# Side-chain recognition between a minibinder and FliS

A tryptophan stands apart in the binding site considered here, for it lies in a loop while the rest of the site is helical. The target was the flagellar protein FliS from Acidithrix, and the binder was a 94-residue miniprotein that faced it with its first two helices. All structures and changes in binding described here were computed, and none was measured.

Target sequence: MYSKPNDYVKDAILTASPTQRLLMFLDRLEIDMKRAEMGFNDGNVQSRNDALIHAQEIVLHLRDSLRPDIWDGAIQLASVYGFIYSELVYANIRADRKRFDVANNLILQIITAWRGAAMQIQEEGASIGVA

Starting binder sequence: SLERLRDIAVAALARLLKQLGAFLVAVLAGELSEEAIRKEGERLNKNMKAVPDFFKAHEAGDEIEVLEDTDEYVRVRIKDKSGEVIVVTLLKKD

Here is the predicted structure of the unmutated complex.
């Protein structure tokens, strides 16, 4: 007897710490952006669309995971995630490489920032109150 | 031009996000006093608002007027369709 692939994914997510879950989302987002970039470069509309749709979902998840009750700067960061989401949407539906490059640059800064913070949390067990 | 202002705004936001990353690491490493944390957190929060406000106005076709354009920043007046006015500062440097 063997379990379905969906069961493996659910089990990994349910047992991951909040920091590990954040790092998993950031890794997937980074992959999505690389795939979308290749889709733009190669003229592969299907690849670009699939990658950007998934990236949009992760960006919204990151925004919705923010805790403004812990850090009031989370309100402004949510607005930044909203802007990135909009850039990804229009990059996709309008095939707009400039909007994609904007979103990609900002996403890479966010990924770098959160990975740095996550490393500190793993060393100290601290909570940062951001997604 | 509006294209130039947009480029300035994107660069400003990218720098702010990098500064946020450095700030979070310093906080978690215990490198900052409570007062420094509060002061820098407030600065980052305030400055991060400016760029989404600019892009919202740009997307909406709001009236945008350059008030000052220096080496350190651009200050713009935004007038929305209802006549409400805000002033936004886009930083060019740290």
């Amino acid at each position: 007897m063997y379990s379905k692939p969906n069961d493996y994914v659910k089990d990994a997510i349910l047992t991951a710490s909040p920091t590990q879950r954040l790092l998993m989302f950031l890794d997937r987002l980074e992959i999505d952006m690389k795939r979308a970039e290749m889709g733009f470069n190669d003229g592969n509309v299907q690849s670009r669309n699939d990658a950007l749709i998934h990236a949009q979902e992760i960006v919204l998840h990151l925004r919705d995971s923010l805790r403004p009750d812990i850090w009031d700067g989370a309100i402004q960061l949510a607005s930044v995630y909203g802007f990135i989401y909009s850039e990804l949407v229009y990059a996709n539906i309008r095939a707009d490489r400039k909007r994609f490059d904007v979103a990609n640059n900002l996403i890479l800064q966010i990924i770098t920032a959160w990975r740095g913070a996550a490393m500190q949390i793993q060393e100290e067990g601290a909570s940062i109150g951001v997604a | 031009s509006l294209e130039r202002l947009r480029d300035i705004a994107v660069a400003a936001l990218a720098r702010l996000l990098k500064q946020l990353g450095a700030f979070l690491v310093a906080v978690l490493a215990g490198e900052l006093s409570e007062e420094a944390i509060r002061k820098e957190g407030e600065r980052l929060n305030k400055n991060m608002k400016a760029v989404p406000d600019f892009f919202k106005a740009h997307e909406a076709g709001d009236e945008i007027e350059v008030l000052e354009d220096t080496d350190e920043y651009v200050r713009v007046r935004i007038k929305d369709k209802s006549g409400e006015v805000i002033v936004v500062t886009l930083l060019k440097k740290d």

Each design made one substitution in the parent sequence, meaning the best binder found up to that point, and was compared with it.

## 1. M48→A

M48, in helix 2 of the binder, rested against the target's Q76. The predicted grip of the M48→A variant loosened greatly, and the parent sequence was kept. No reliable pose emerged, so there were no new contacts to explain the loss.

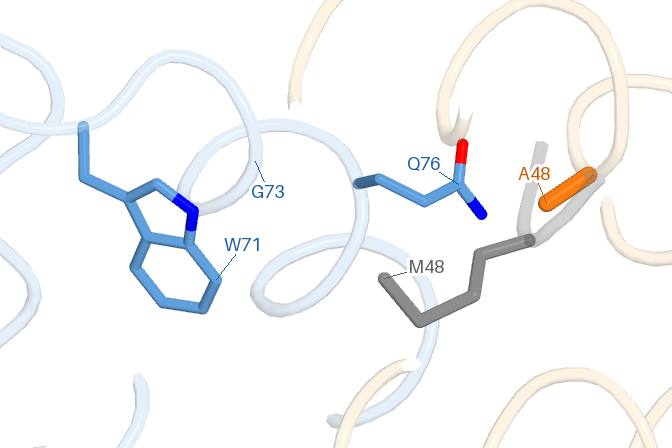
M48→A near the target's W71, G73 and Q76, with the old side chain in gray, the new one in orange and target residues in blue. Throughout, dashed lines are the polar contacts of just the one model drawn; the text counts only contacts that most of the models share.

## 2. F55→L

The aromatic ring of F55, in helix 2, met the target's F83. Introducing F55→L brought an improvement in predicted binding, and this design became the parent sequence. Leucine kept the F83 contact, while binder A29 reached the target's Q120 and binder N45 formed a hydrogen bond to its D72. The smaller nonpolar side chain may have let the helices settle more favorably.

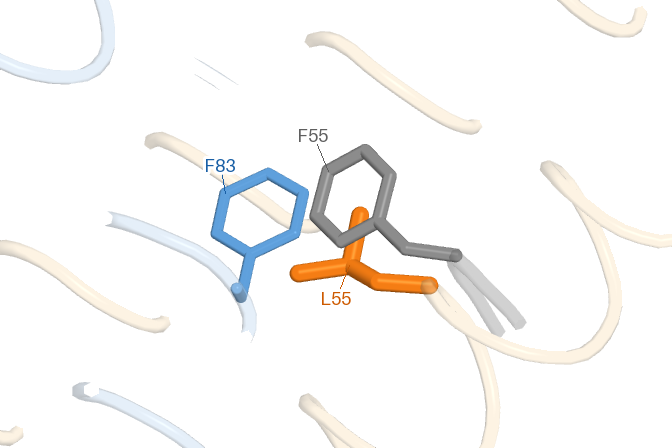
F55→L beside the target's F83.

## 3. L55→I

The newly installed L55 lay against the target's F83. When it came to L55→I, predicted binding got much worse, and leucine stayed. Isoleucine still touched F83, but the hydrogen bond from binder N45 to target D72 disappeared. The two side chains are isomers, so shape was the likely cause: isoleucine branches at the β-carbon, close to the helical backbone.

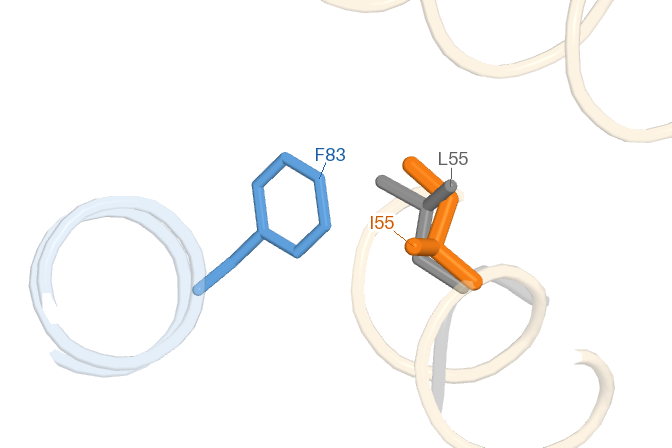
L55→I beside the target's F83.

## 4. R6→K

R6, in helix 1, formed a salt bridge with the target's E87 while lying near its like-charged R99. Once the binder acquired R6→K, the complex was predicted to be less stable, so arginine was retained. Lysine preserved both charge relationships, but binder L17 lost touch with target V80. Arginine's longer reach and broad guanidinium group may have held the helix in a better position.

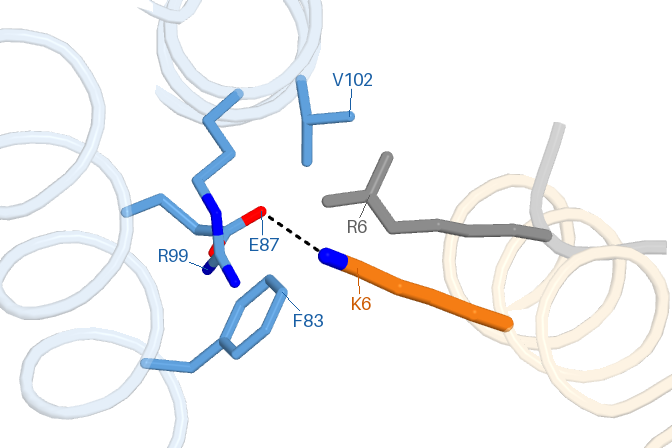
R6→K among the target's F83, E87, R99 and V102.

## 5. G41→Q

G41, in helix 2, made no lasting contact with the target. With G41→Q installed, the design was predicted to be a far superior binder, and it became the parent sequence. Glutamine lay against W71, the target's loop tryptophan, and hydrogen-bonded to it. The gain probably came from filling unused space, perhaps helped by glutamine's greater preference for a helix.

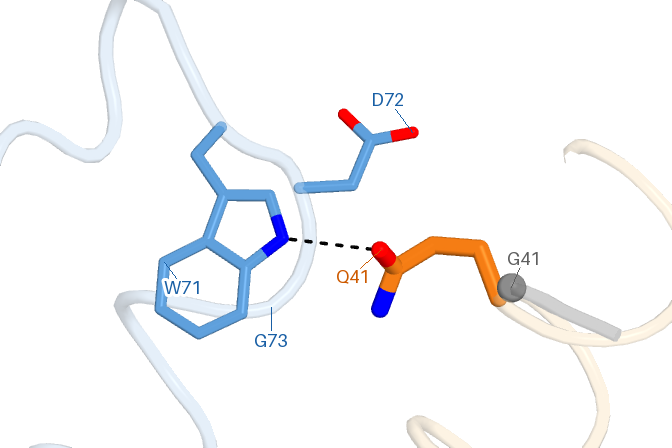
G41→Q near the target's W71, D72 and G73.

## 6. V87→E

The binder's V87, in strand 3, had no persistent target contact. In predicted binding, the V87→E variant was essentially unchanged, and it was not adopted. Glutamate also found no partner, and the new charge was presumably too remote to matter.

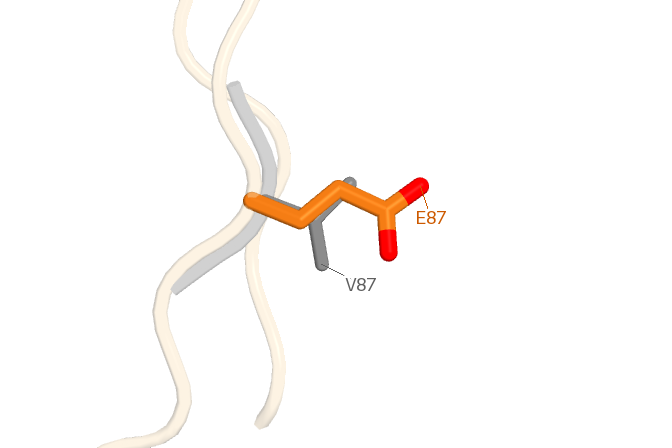
V87→E, with the old binder laid onto the new pose and no target residue close enough to be drawn.

## 7. A14→L

A14, in helix 1, only grazed the target's N105, L106 and Q109. The modelled grip of the A14→L variant loosened sharply, and alanine remained. Leucine pressed against N105 and L106, but binder Q41 no longer packed against target W71. Extra bulk here may have propped the binder away from a more valuable contact.

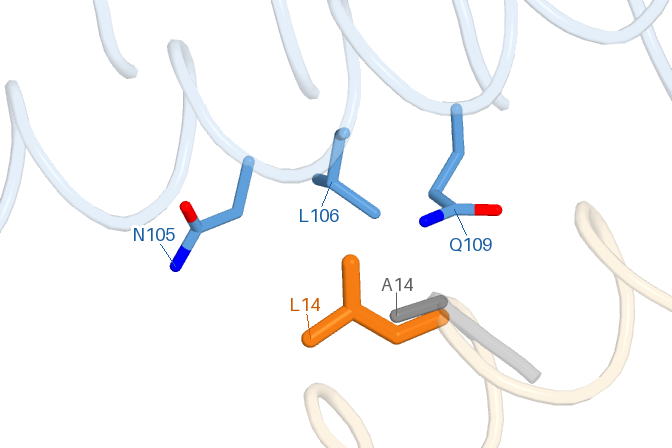
A14→L facing the target's N105, L106 and Q109.

## 8. V10→A

V10, in helix 1, sat against the target's V102. Introducing V10→A produced a steep decline in predicted binding, and the substitution was discarded. Alanine still touched V102, but binder Q41 lost its hydrogen bond to target W71, and binder E59 came near the like-charged target E87. Removing the branched side chain probably left a gap and let the binder shift.

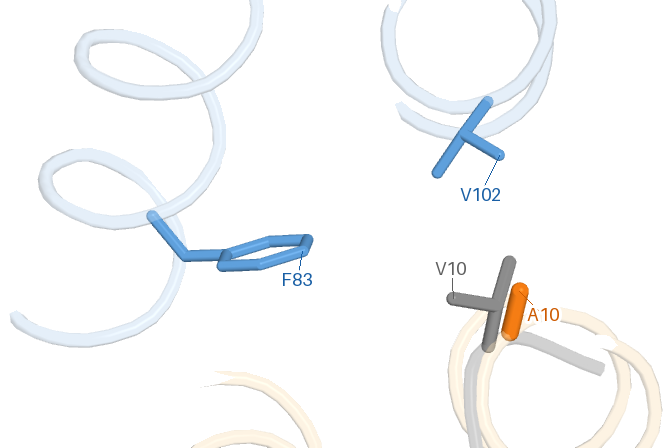
V10→A near the target's F83 and V102.

## 9. L13→F

L13, in helix 1, nestled against the target's V80 and L106. As for L13→F, predicted binding got far worse, and leucine was kept. The complex could not be modelled with confidence. One plausible reading was that a rigid ring did not fit the space between these aliphatic residues.

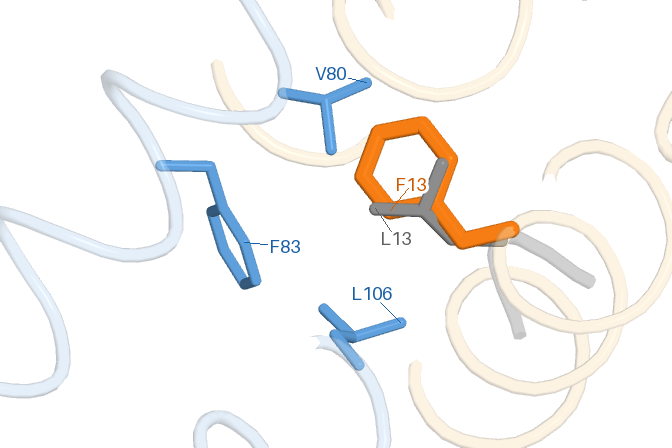
L13→F among the target's V80, F83 and L106.

## 10. D7→E

D7, in helix 1, formed a salt bridge with the target's K98. After the binder acquired D7→E, the modelled complex was about as stable as before, and the parent sequence stood. Glutamate made the same bridge, the flexible lysine presumably accommodating the extra methylene group.

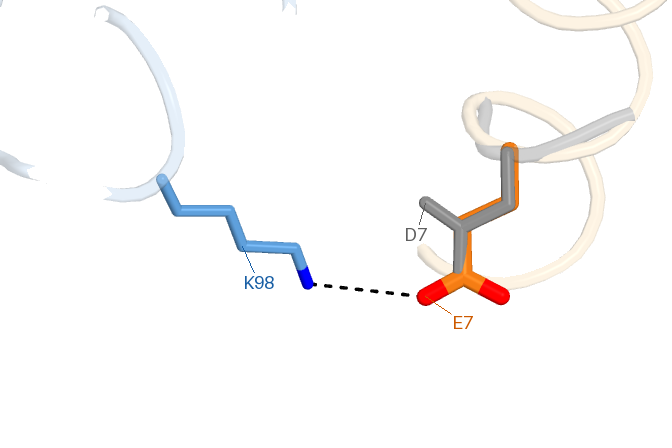
D7→E beside the target's K98.

## 11. M48→I

In the parent sequence at this stage, binder M48 touched both Q76 and L77 of the target. With M48→I installed, the design was predicted to be a much inferior binder and was dropped. Isoleucine reached Q76 but not L77. Being nonpolar was evidently not enough, and its β-branched shape may have sat poorly where flexible methionine fitted.

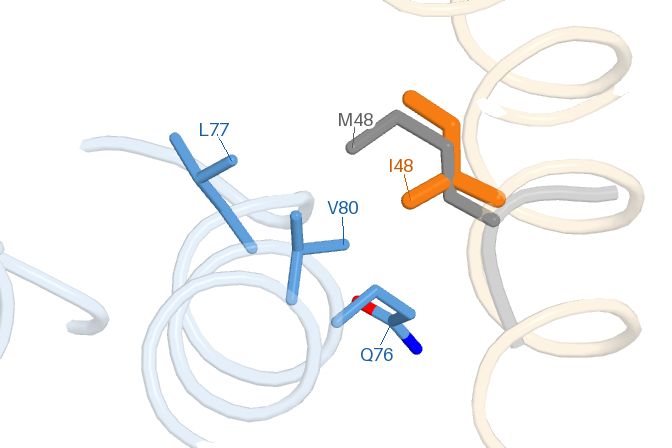
M48→I near the target's Q76, L77 and V80.

## 12. V10→T

Binder V10, which lay against the target's V102, was varied again. The computed binding of the V10→T variant was about the same, so valine stayed. Threonine touched both V102 and F83 of the target. It has nearly the outline of valine, so together with the alanine result this suggested that size and shape mattered more than a wholly nonpolar surface.

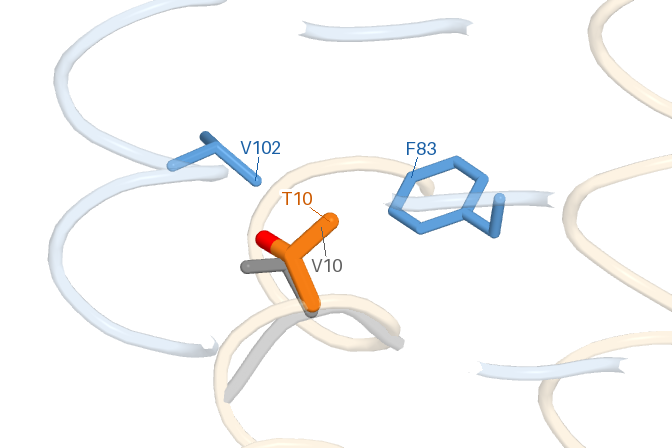
V10→T near the target's F83 and V102.

## 13. P52→M

P52, in helix 2, just brushed the target's S79 and V80. The predicted grip of the P52→M variant tightened, and it became the parent sequence. Methionine spread over S79, V80 and F83, although binder M48 gave up its contact with target L77. The longer side chain probably covered this largely nonpolar patch better, and removing proline may also have eased the helix.

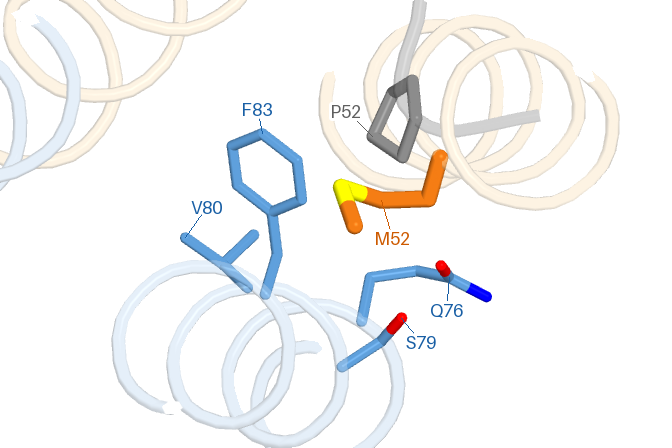
P52→M against the target's Q76, S79, V80 and F83.

## 14. E59→A

E59, in helix 2, made a salt bridge with the target's R99. Introducing E59→A gave no appreciable shift in predicted binding, and glutamate was retained. Alanine had no regular target contact. The lost bridge apparently contributed little, as is common when water competes for both charges.

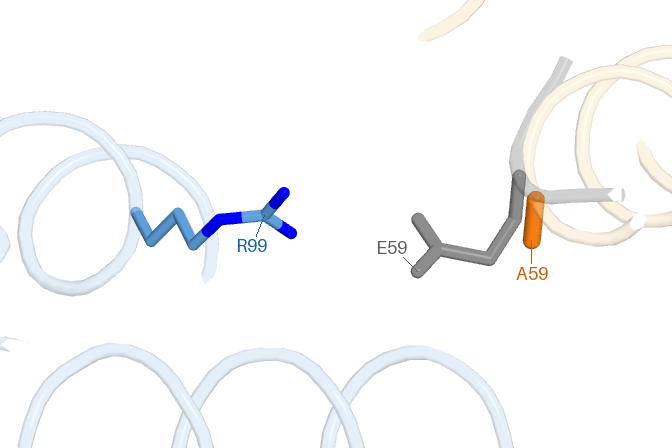
E59→A near the target's R99.

## 15. I37→F

I37, in helix 2, touched P5 near the target's N-terminus. In the case of I37→F, predicted binding stayed about where it was, and the design was set aside. Phenylalanine found no consistent partner, which suggested that the P5 contact was dispensable.

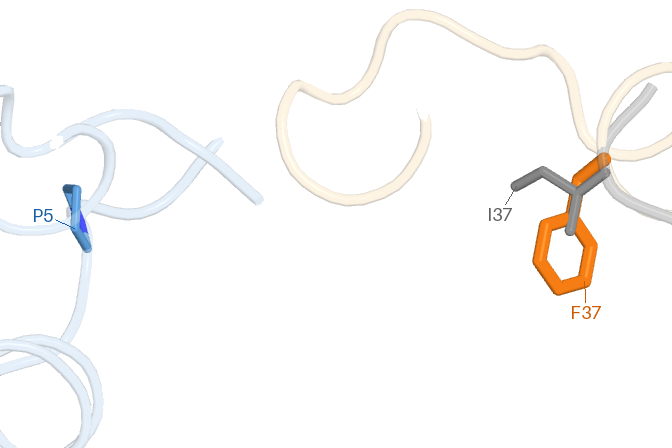
I37→F near the target's P5.

## 16. V27→Y

V27, in helix 1, rested on the target's N6. When the binder acquired V27→Y, the complex was expected to be roughly as stable as before, and valine was kept. Tyrosine made no lasting contact, and binder Q41 lost its hydrogen bond to target W71. That bond alone was therefore unlikely to explain the value of Q41.

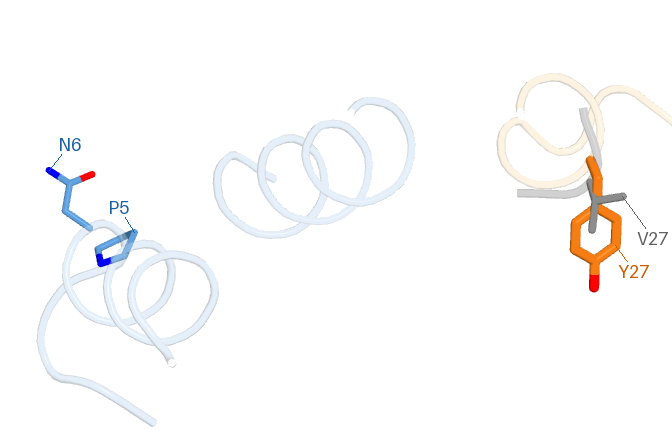
V27→Y near the target's P5 and N6.

## 17. E3→Q

E3, early in helix 1, paired with the target's K98 in a salt bridge. With E3→Q installed, the design was predicted to be an equivalent binder and was not taken forward. Neutral glutamine only skimmed K98, and binder V10 lost a contact with target F83. This ion pair also seemed to count for little.

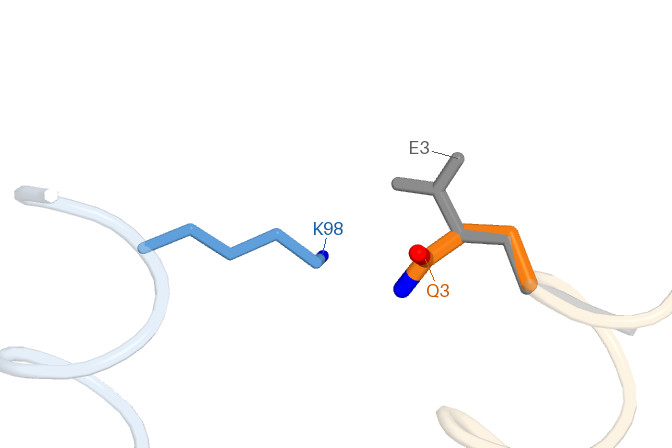
E3→Q beside the target's K98.

## 18. M48→S

With M52 now one helical turn away, binder M48 packed only against the target's Q76. In modelled binding, the M48→S variant was largely unchanged, and methionine stayed. Serine kept the Q76 contact. The contacts did not explain why serine was tolerated when alanine and isoleucine had not been. Those were tried before P52→M, so M52 may have reduced the reliance on position 48, but no design tested this directly.

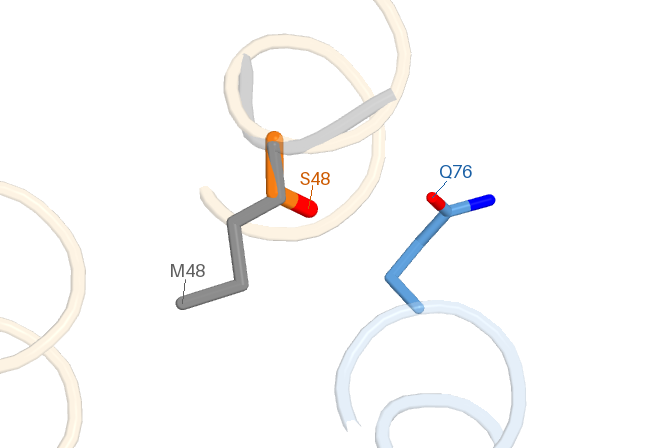
M48→S beside the target's Q76.

## 19. K49→I

K49, in helix 2, also leaned on the target's Q76. The predicted grip of the K49→I variant neither tightened nor loosened appreciably, and lysine remained. Isoleucine made the same contact, suggesting that it needed only a stretch of hydrocarbon and no positive charge.

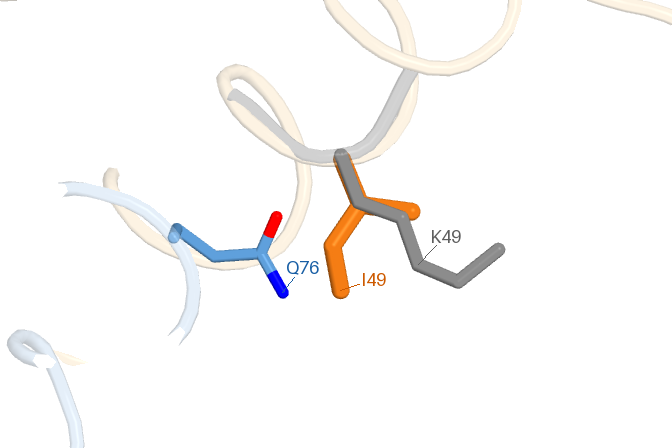
K49→I beside the target's Q76.

## The resulting binder

The best design carried F55→L/G41→Q/P52→M, all in helix 2. It was predicted to bind far better than the starting binder, and its interface was modelled with confidence.

Final binder sequence: SLERLRDIAVAALARLLKQLGAFLVAVLAGELSEEAIRKEQERLNKNMKAVMDFLKAHEAGDEIEVLEDTDEYVRVRIKDKSGEVIVVTLLKKD

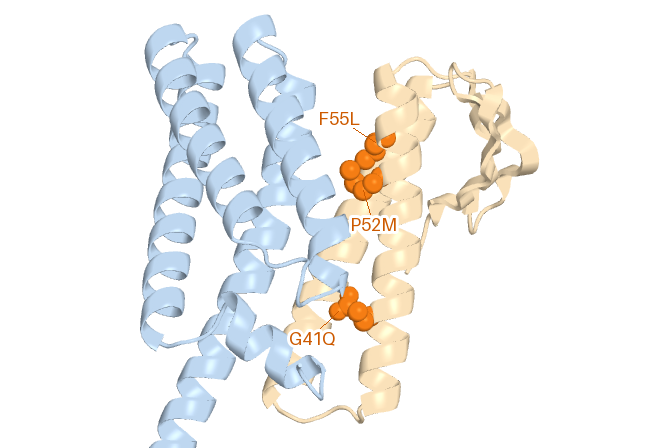
The final complex, with the target in pale blue, the binder in pale orange and the side chains that differ from the start as orange spheres.

## What the predictions favored against FliS

The predictions favored close, well-shaped packing on the target's W71 and on the nonpolar surface formed by its V80, F83, V102 and L106. In binder helix 2, this meant glutamine at 41 against W71, methionine at 52 across S79, V80 and F83, and leucine at 55 against F83. In helix 1, it meant a valine-sized side chain at 10, leucine at 13 and a small residue at 14. Binder L17, L20 and L28 extended the nonpolar contact but were never varied.

Among the binder's charged positions, arginine was preferred to lysine at 6, opposite target E87. The salt bridges from binder positions 3 and 59 could each be removed at little predicted cost, and positions 7, 27, 37, 49 and 87 tolerated the one alternative tried at each.

The substitutions to avoid were added bulk at binder positions 13 and 14, truncation to alanine at 10, and isoleucine at 55. Methionine was the safest choice at 48, where alanine and isoleucine were strongly disfavored and serine was tolerated in a later parent sequence. Throughout, how a side chain fitted appeared to matter more than whether it simply touched the target.